Nanobody mutations against a glutathione S-transferase

A lone glutamate stood out as the only acidic residue in a mostly helical, alanine-rich patch of the target, glutathione S-transferase from Neisseria weixii. All structures and outcomes here were computed, and none was confirmed by experiment.

Target sequence: MKLWYSNTSPYVRKVRAVTVHHALGTQIEARLISATAFSEQAEHNRDTPLGRIPVLQTDEGTWLYSSNVIAGYLDAQGSSHSLYPQDDKRWAVLNLHDLAAGMLDNTVDMVGEKLLHPEAEWWQSRHEQIIRRNTRTLPVLADAIKPFDTELNIGTINAVCVIDFLRFRSALTQADTMAGLTELAVWTDEMNARYACLAATQPCA

Starting nanobody: EVQLVESGGGLVQAGGSLRLSCVASGIDFSRAVLAWYRQPPGNERDWVATIAPRNTEYADSVKGRFTVSRDNAKNTLYLQMNSLEPEDTATYYCWDENNWIWGQGTLVTVSS

Predicted complex (target, then binder):
Amino acid sequence: MKLWYSNTSPYVRKVRAVTVHHALGTQIEARLISATAFSEQAEHNRDTPLGRIPVLQTDEGTWLYSSNVIAGYLDAQGSSHSLYPQDDKRWAVLNLHDLAAGMLDNTVDMVGEKLLHPEAEWWQSRHEQIIRRNTRTLPVLADAIKPFDTELNIGTINAVCVIDFLRFRSALTQADTMAGLTELAVWTDEMNARYACLAATQPCA
Amino acid sequence: EVQLVESGGGLVQAGGSLRLSCVASGIDFSRAVLAWYRQPPGNERDWVATIAPRNTEYADSVKGRFTVSRDNAKNTLYLQMNSLEPEDTATYYCWDENNWIWGQGTLVTVSS
């Protein structure tokens, strides 16, 4: 299998956490993306017309274009316990995953604009809206986590991904101003300590 | 640059013991998530064990016989292999889960 990745993408982190959980790392040819939003790599463009990461090629040669599809595919290839419960927890796990994914989508868009544009060009009212939405979503995220405690599943993995991304990019996300993040950060630190797949994939410069 | 160098492989009789070492450079060893893999002759690489700062996991085939440990002062990962069997014959690799880097491997041969 072939994977286009970066070391700072929270969407890539989710996929990498699934690969570590199932010990699939030997089956993946990893390709680091060096392109920025203003530059492109011809090989990456051939493999995905969307110009996004992560993107995975299966052994059959099919390209998978989203972290959501890739994570589900890799969990199905793995031999460890599934990160996608099929019992009465199923919809609570998927809903937790999607709540975290929605926060990530808005946050990544804001961070991307701030990194690539001078402050005078920022859509500041949209950024303030995103920060307010993230702030009011944190207690909802905390409540969605509670039934799982420190259980490892695709929902709790993605919750760790968003909380760590908020902290990793704190100057741009204004995470220091978000009430309720401190308790979620304590939970996230415990998750990162407890599970090798989360410890190995923490964002770094 | 990140480098992993394995050593301590060799020929050992069944029931014997061997200790492998993996010296790491270019990483924050105290925070590293490191693993041992093995490749039996003519086969794919199989996971053996993983060590994280607060967690250690083993493949079922080696539980109770193998022990992974680390020495942060020496940037060294160890694999203590006891009660060796002929099916433990493989090239043993150190793997860095953080950086996706392999060592060159060290050969272990277990004779009957």

Residues were numbered sequentially along each chain, without an antibody numbering scheme. Every mutation was made in the binder, on the best design so far, called the parent.

1. Predicted binding after R54Y and N55Q in CDR2 and N98D in CDR3 was worse than that of the parent. Neither nanobody could be placed reliably on the target, so contacts offered no explanation. The starting sequence was kept.

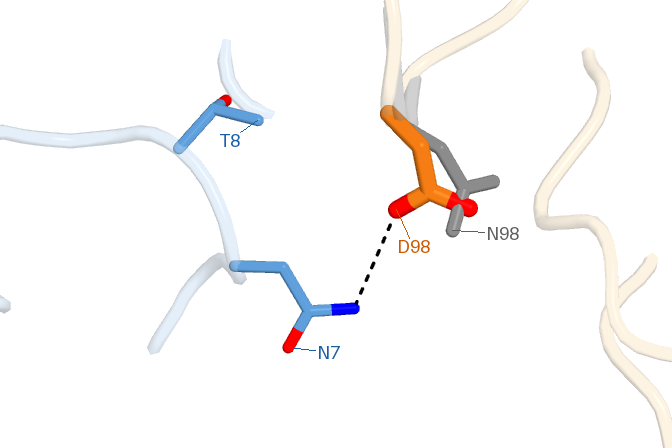
N98D near target Asn7 and Thr8, with the old binder laid onto the new pose (old side chain gray, new orange, target residues blue). Throughout, dashed lines are the polar contacts of just the one model drawn; the description keeps to bonds found in a majority of the models.

2. N98T in CDR3 was expected to raise affinity. The binder now had a defined pose, with Thr98 hydrogen bonding through its backbone to target Arg16 and through its side chain to the backbone of target Ala200. A short hydroxyl-bearing side chain probably fitted here better than the asparagine amide. This design became the parent.

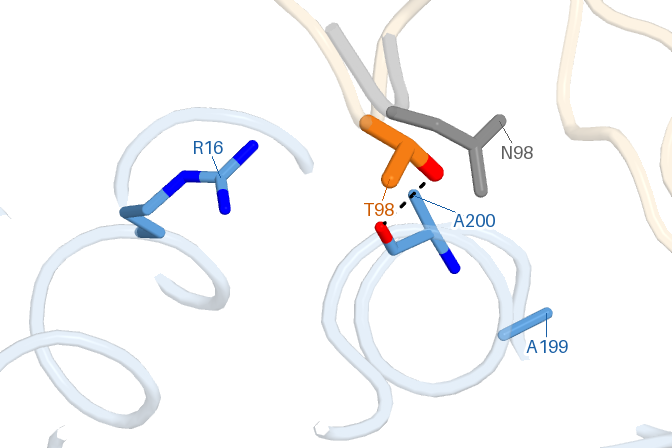
N98T with target Arg16, Ala199 and Ala200.

3. Once P53T, R54H and N55D were in CDR2, predicted affinity was far lower. In the parent, Arg54 formed a salt bridge with target Glu190 and Asn55 bonded to the backbone of target Arg194, while Pro53 had no stable partner. The variant had no dependable pose. Losing the arginine's charge may have contributed, but the mutations were not separated.

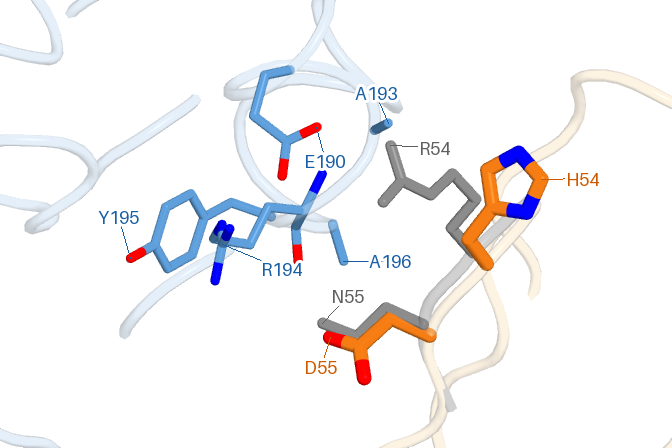
R54H and N55D with target Glu190, Ala193 and Arg194.

4. The A52G, N55D variant was modelled to bind about as strongly as the parent. Without its methyl, binder position 52 only grazed target Ala196. Binder Asp55 traded the bond to target Arg194 for one to the Ala196 backbone and lay against target Tyr195 and Ala196. Binder Pro53 reached target Ala199, while binder Trp100 left target Leu3. Gains and losses apparently cancelled, and the parent stayed.

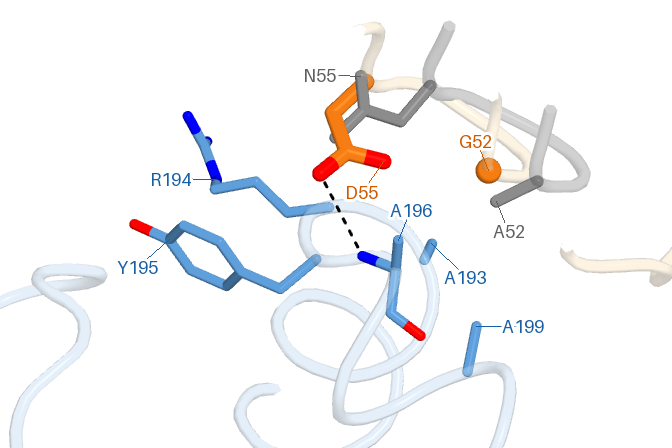
A52G and N55D with target Arg194, Tyr195 and Ala196.

5. The computed affinity conferred by E97L and N99T in CDR3 trailed the parent's by a wide margin. Binder Glu97 had rested on target Val20 and bonded through its backbone to target Arg16, which binder Asn99 merely brushed. The pose became uncertain, perhaps because two branched side chains reshaped the loop.

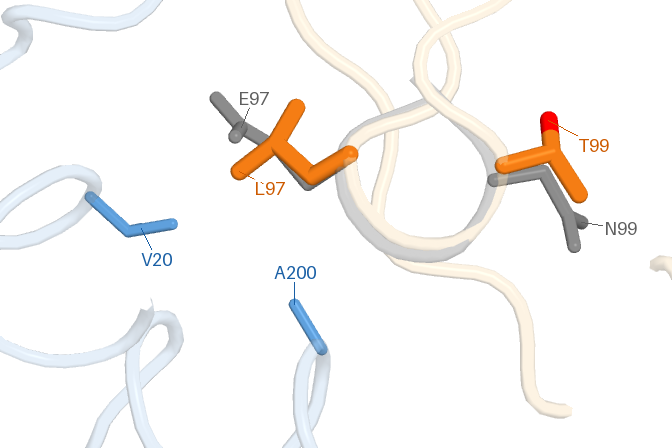
E97L and N99T with target Val20 and Ala200.

6. Modelled binding after A52L, P53A and T98P was worse than the parent's, and no clear pose remained. Proline lacked the hydroxyl that had reached target Ala200 and restricted the backbone, while leucine added bulk where binder Ala52 had met target Ala196. Either could have contributed.

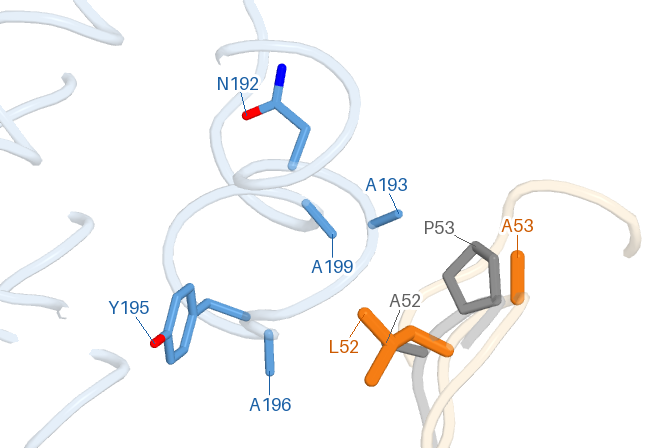
A52L and P53A with target Ala193, Ala196 and Ala199.

7. R54Y with T98Y was expected to lower affinity sharply. Large aromatic rings replaced the side chains that had bonded to target Glu190 and Ala200, and the binder's placement became unreliable. Both loops may have lost an anchor at once.

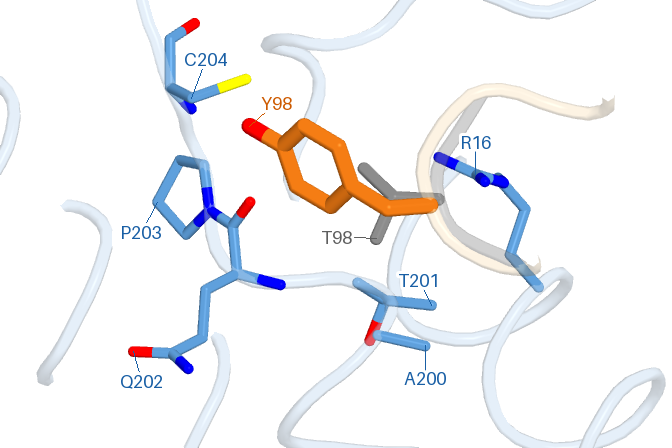
T98Y near target Arg16 and Ala200, with the variant laid onto the parent's pose.

8. With A52P, P53A and R54G in the sequence, predicted affinity was much lower. Glycine could reproduce neither binder Arg54's salt bridge nor its side-chain bulk beside target Ala193, and moving the proline probably altered the turn of CDR2. No convincing pose emerged.

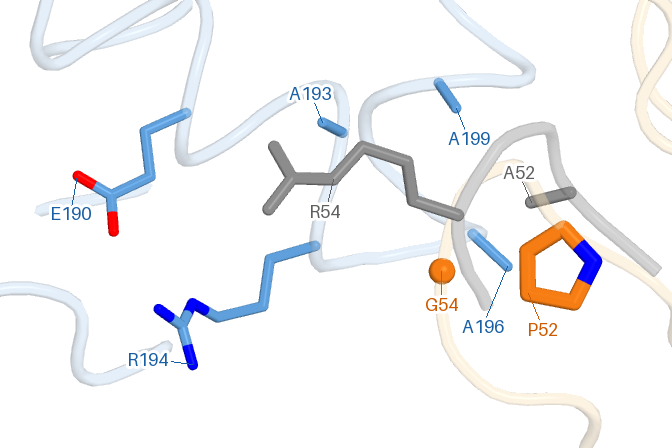
R54G and A52P with target Glu190, Ala193 and Ala196.

9. The T98I variant was predicted to bind less strongly than the parent, and its pose was unresolved. Isoleucine kept threonine's branching but put an ethyl group in place of the hydroxyl. This single mutation suggested that the hydrogen bond to target Ala200, the smaller size, or both mattered.

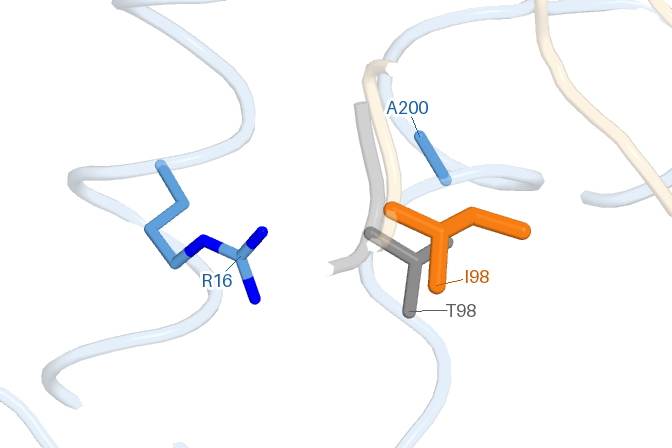
T98I with target Arg16 and Ala200.

10. The modelled affinity conferred by P53I fell short of the parent's. Binder Pro53 had made no lasting target contact, yet the variant lost its defined pose. The contacts did not explain this, though proline may have been stiffening this version of CDR2.

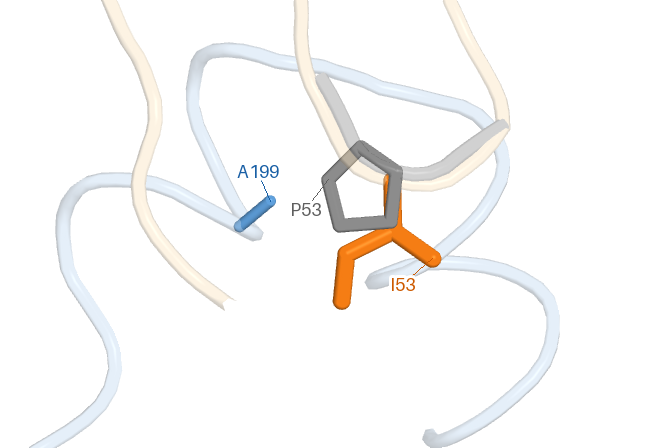
P53I with target Ala199.

11. Predicted binding after A52G, N55D and E57K was far better than that of the parent. Binder Gly52, Pro53 and Asp55 repeated their contacts from design 4. Where binder Glu57 had found no steady partner, Lys57 hydrogen bonded to both the backbone and side chain of target His21. Since the other two mutations had been neutral together, the gain on this background traced to E57K, probably because lysine supplied a long hydrogen bond donor. It came despite binder Arg54 now lying near the like charge of target Arg194. All three mutations were carried forward.

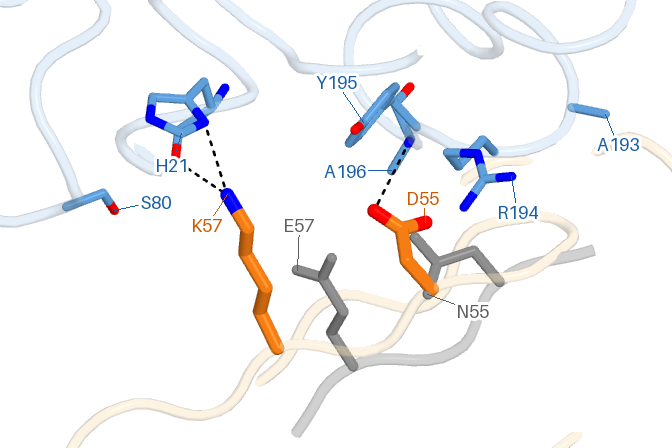
N55D and E57K with target His21, Tyr195 and Ala196.

12. P53I with K57R was expected to raise affinity. Binder Ile53 covered target Ala193 as well as Ala199, a reasonable match of hydrocarbon to methyl groups. Binder Arg57 kept the bond to the target His21 backbone and exchanged the one to its side chain for one to target Ser80. Neither mutation could be credited alone, especially as P53I had hurt the earlier parent. This design became the new parent.

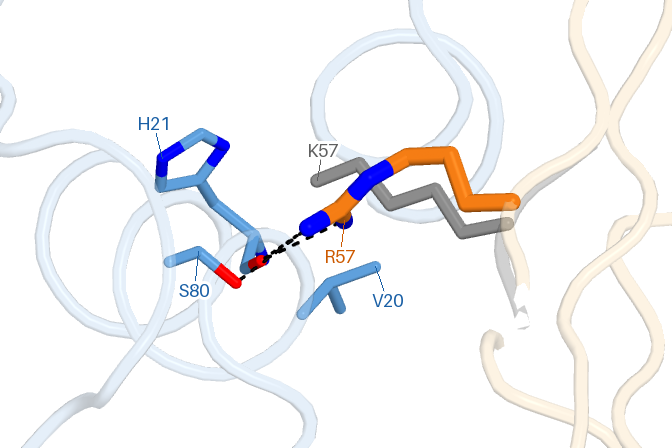
K57R with target Val20, His21 and Ser80.

13. Once G52Y was in place, computed affinity was far lower. Where glycine had hardly met the target, tyrosine bonded to the backbones of target Asn192 and Ala193 and pressed against Ala193, Tyr195, Ala196 and Ala199. However, binder Ile53 lost both alanine contacts, and binder Arg54 lost its backbone bond to target Ala193. The ring seemed to gain its contacts by displacing its neighbours.

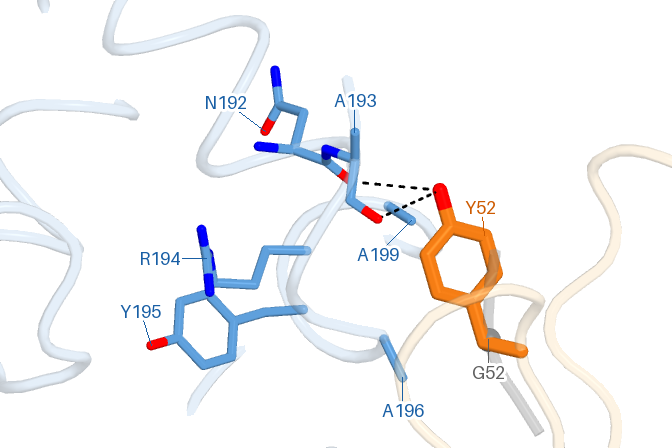
G52Y with target Asn192, Ala193, Tyr195, Ala196 and Ala199.

14. The R54K, D55M, T98Y variant was modelled to bind much less strongly than the parent and could not be placed with confidence. Lysine kept the positive charge, but the side chains that had bonded to the backbones of target Ala196 and Ala200 were both gone. Each mutation's share remained unknown.

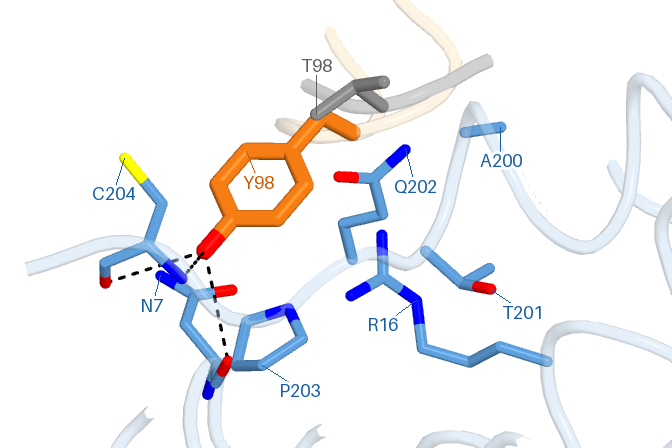
T98Y with target Asn7, Arg16 and Ala200.

15. The predicted affinity conferred by R54Y alone trailed that of the parent. Tyrosine still leaned on target Ala193 but lost the backbone bond there and the salt bridge to target Glu190. Binder Ile53 also slipped off Ala193. Relieving any repulsion from target Arg194 apparently did not compensate.

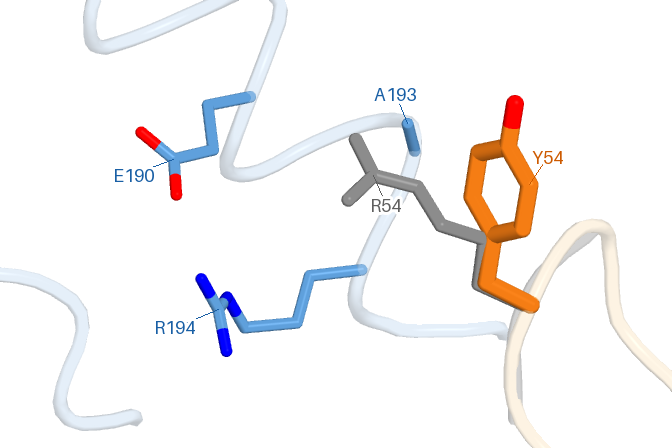
R54Y with target Glu190, Ala193 and Arg194.

16. Computed binding after I53L was on par with the parent's. Leucine covered target Ala193 and Ala199 as isoleucine had, suggesting that this nonpolar surface accepted either branching pattern. Binder Ile53 was retained.

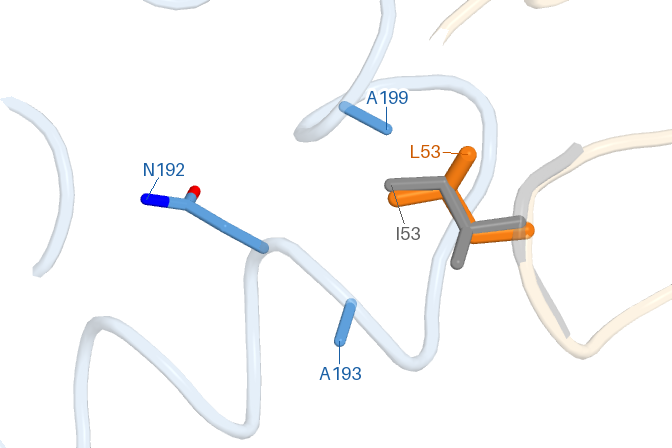
I53L with target Asn192, Ala193 and Ala199.

17. R54N was expected to lower affinity. Asparagine kept the backbone bond to target Ala193 and added a side-chain bond to the same backbone, but the salt bridge disappeared and binder Ile53 again left Ala193. As in design 15, arginine's charge and reach toward target Glu190 seemed hard to replace.

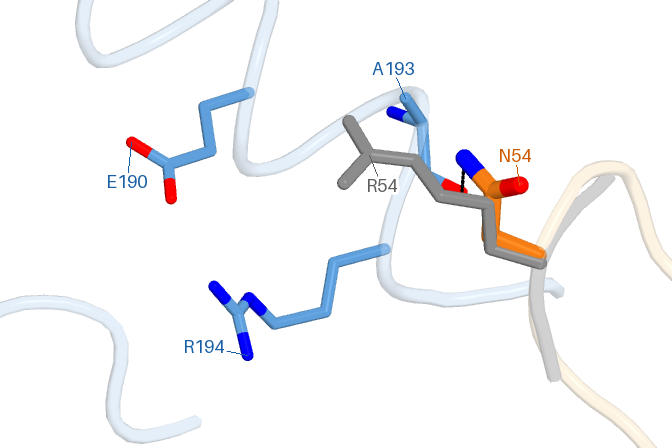
R54N with target Glu190, Ala193 and Arg194.

18. With W100M in CDR3, predicted affinity was essentially unchanged. Methionine kept tryptophan's contacts with target Tyr5 and Ala30 and gave up the one with target Arg16. A flexible hydrophobic side chain appeared sufficient for these strand residues, and the parent was kept.

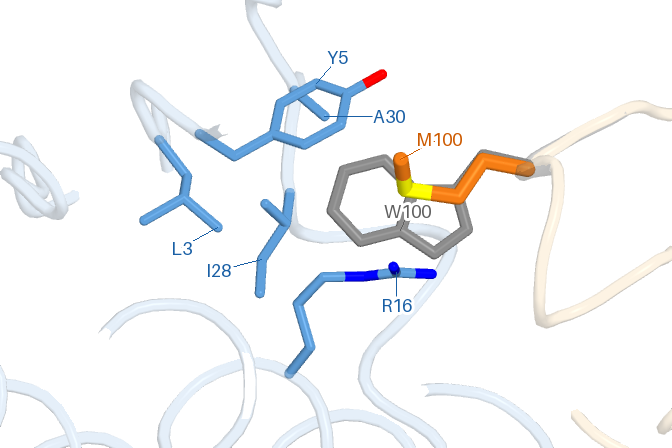
W100M with target Tyr5, Arg16 and Ala30.

Design 12 was the best overall. It carried A52G, P53I, N55D, E57R and N98T relative to the starting nanobody and was predicted to bind far better.

Final sequence: EVQLVESGGGLVQAGGSLRLSCVASGIDFSRAVLAWYRQPPGNERDWVATIGIRDTRYADSVKGRFTVSRDNAKNTLYLQMNSLEPEDTATYYCWDETNWIWGQGTLVTVSS

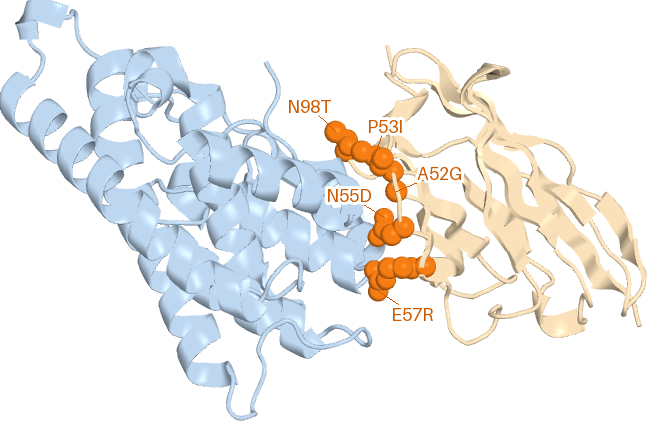
The final complex, with the target pale blue, the binder pale orange and side chains that differ from the start as orange spheres.

Against this target, the predictions favored a binder that hydrogen bonded to exposed backbone and covered small nonpolar side chains. In CDR2, that meant Arg54 for target Glu190 and a long, positive donor, lysine or arginine, at 57 for target His21. Binder Gly52 and Asp55 accompanied these beside target Ala196, though the pair gave no gain by itself. In that remodelled loop, isoleucine or leucine at 53 suited target Ala193 and Ala199.

In CDR3, the predictions favored Thr98 between target Arg16 and Ala200, with Glu97 left in place and tryptophan or methionine at 100. Binder Val33, Tyr37, Trp47 and Trp102 added packing but were never varied. The mutations to avoid were those that put bulk at binder position 52, replaced Arg54, or exchanged Thr98 for a larger or nonpolar residue. Extra contacts did not improve predicted binding when they came at the cost of the existing CDR2 anchors.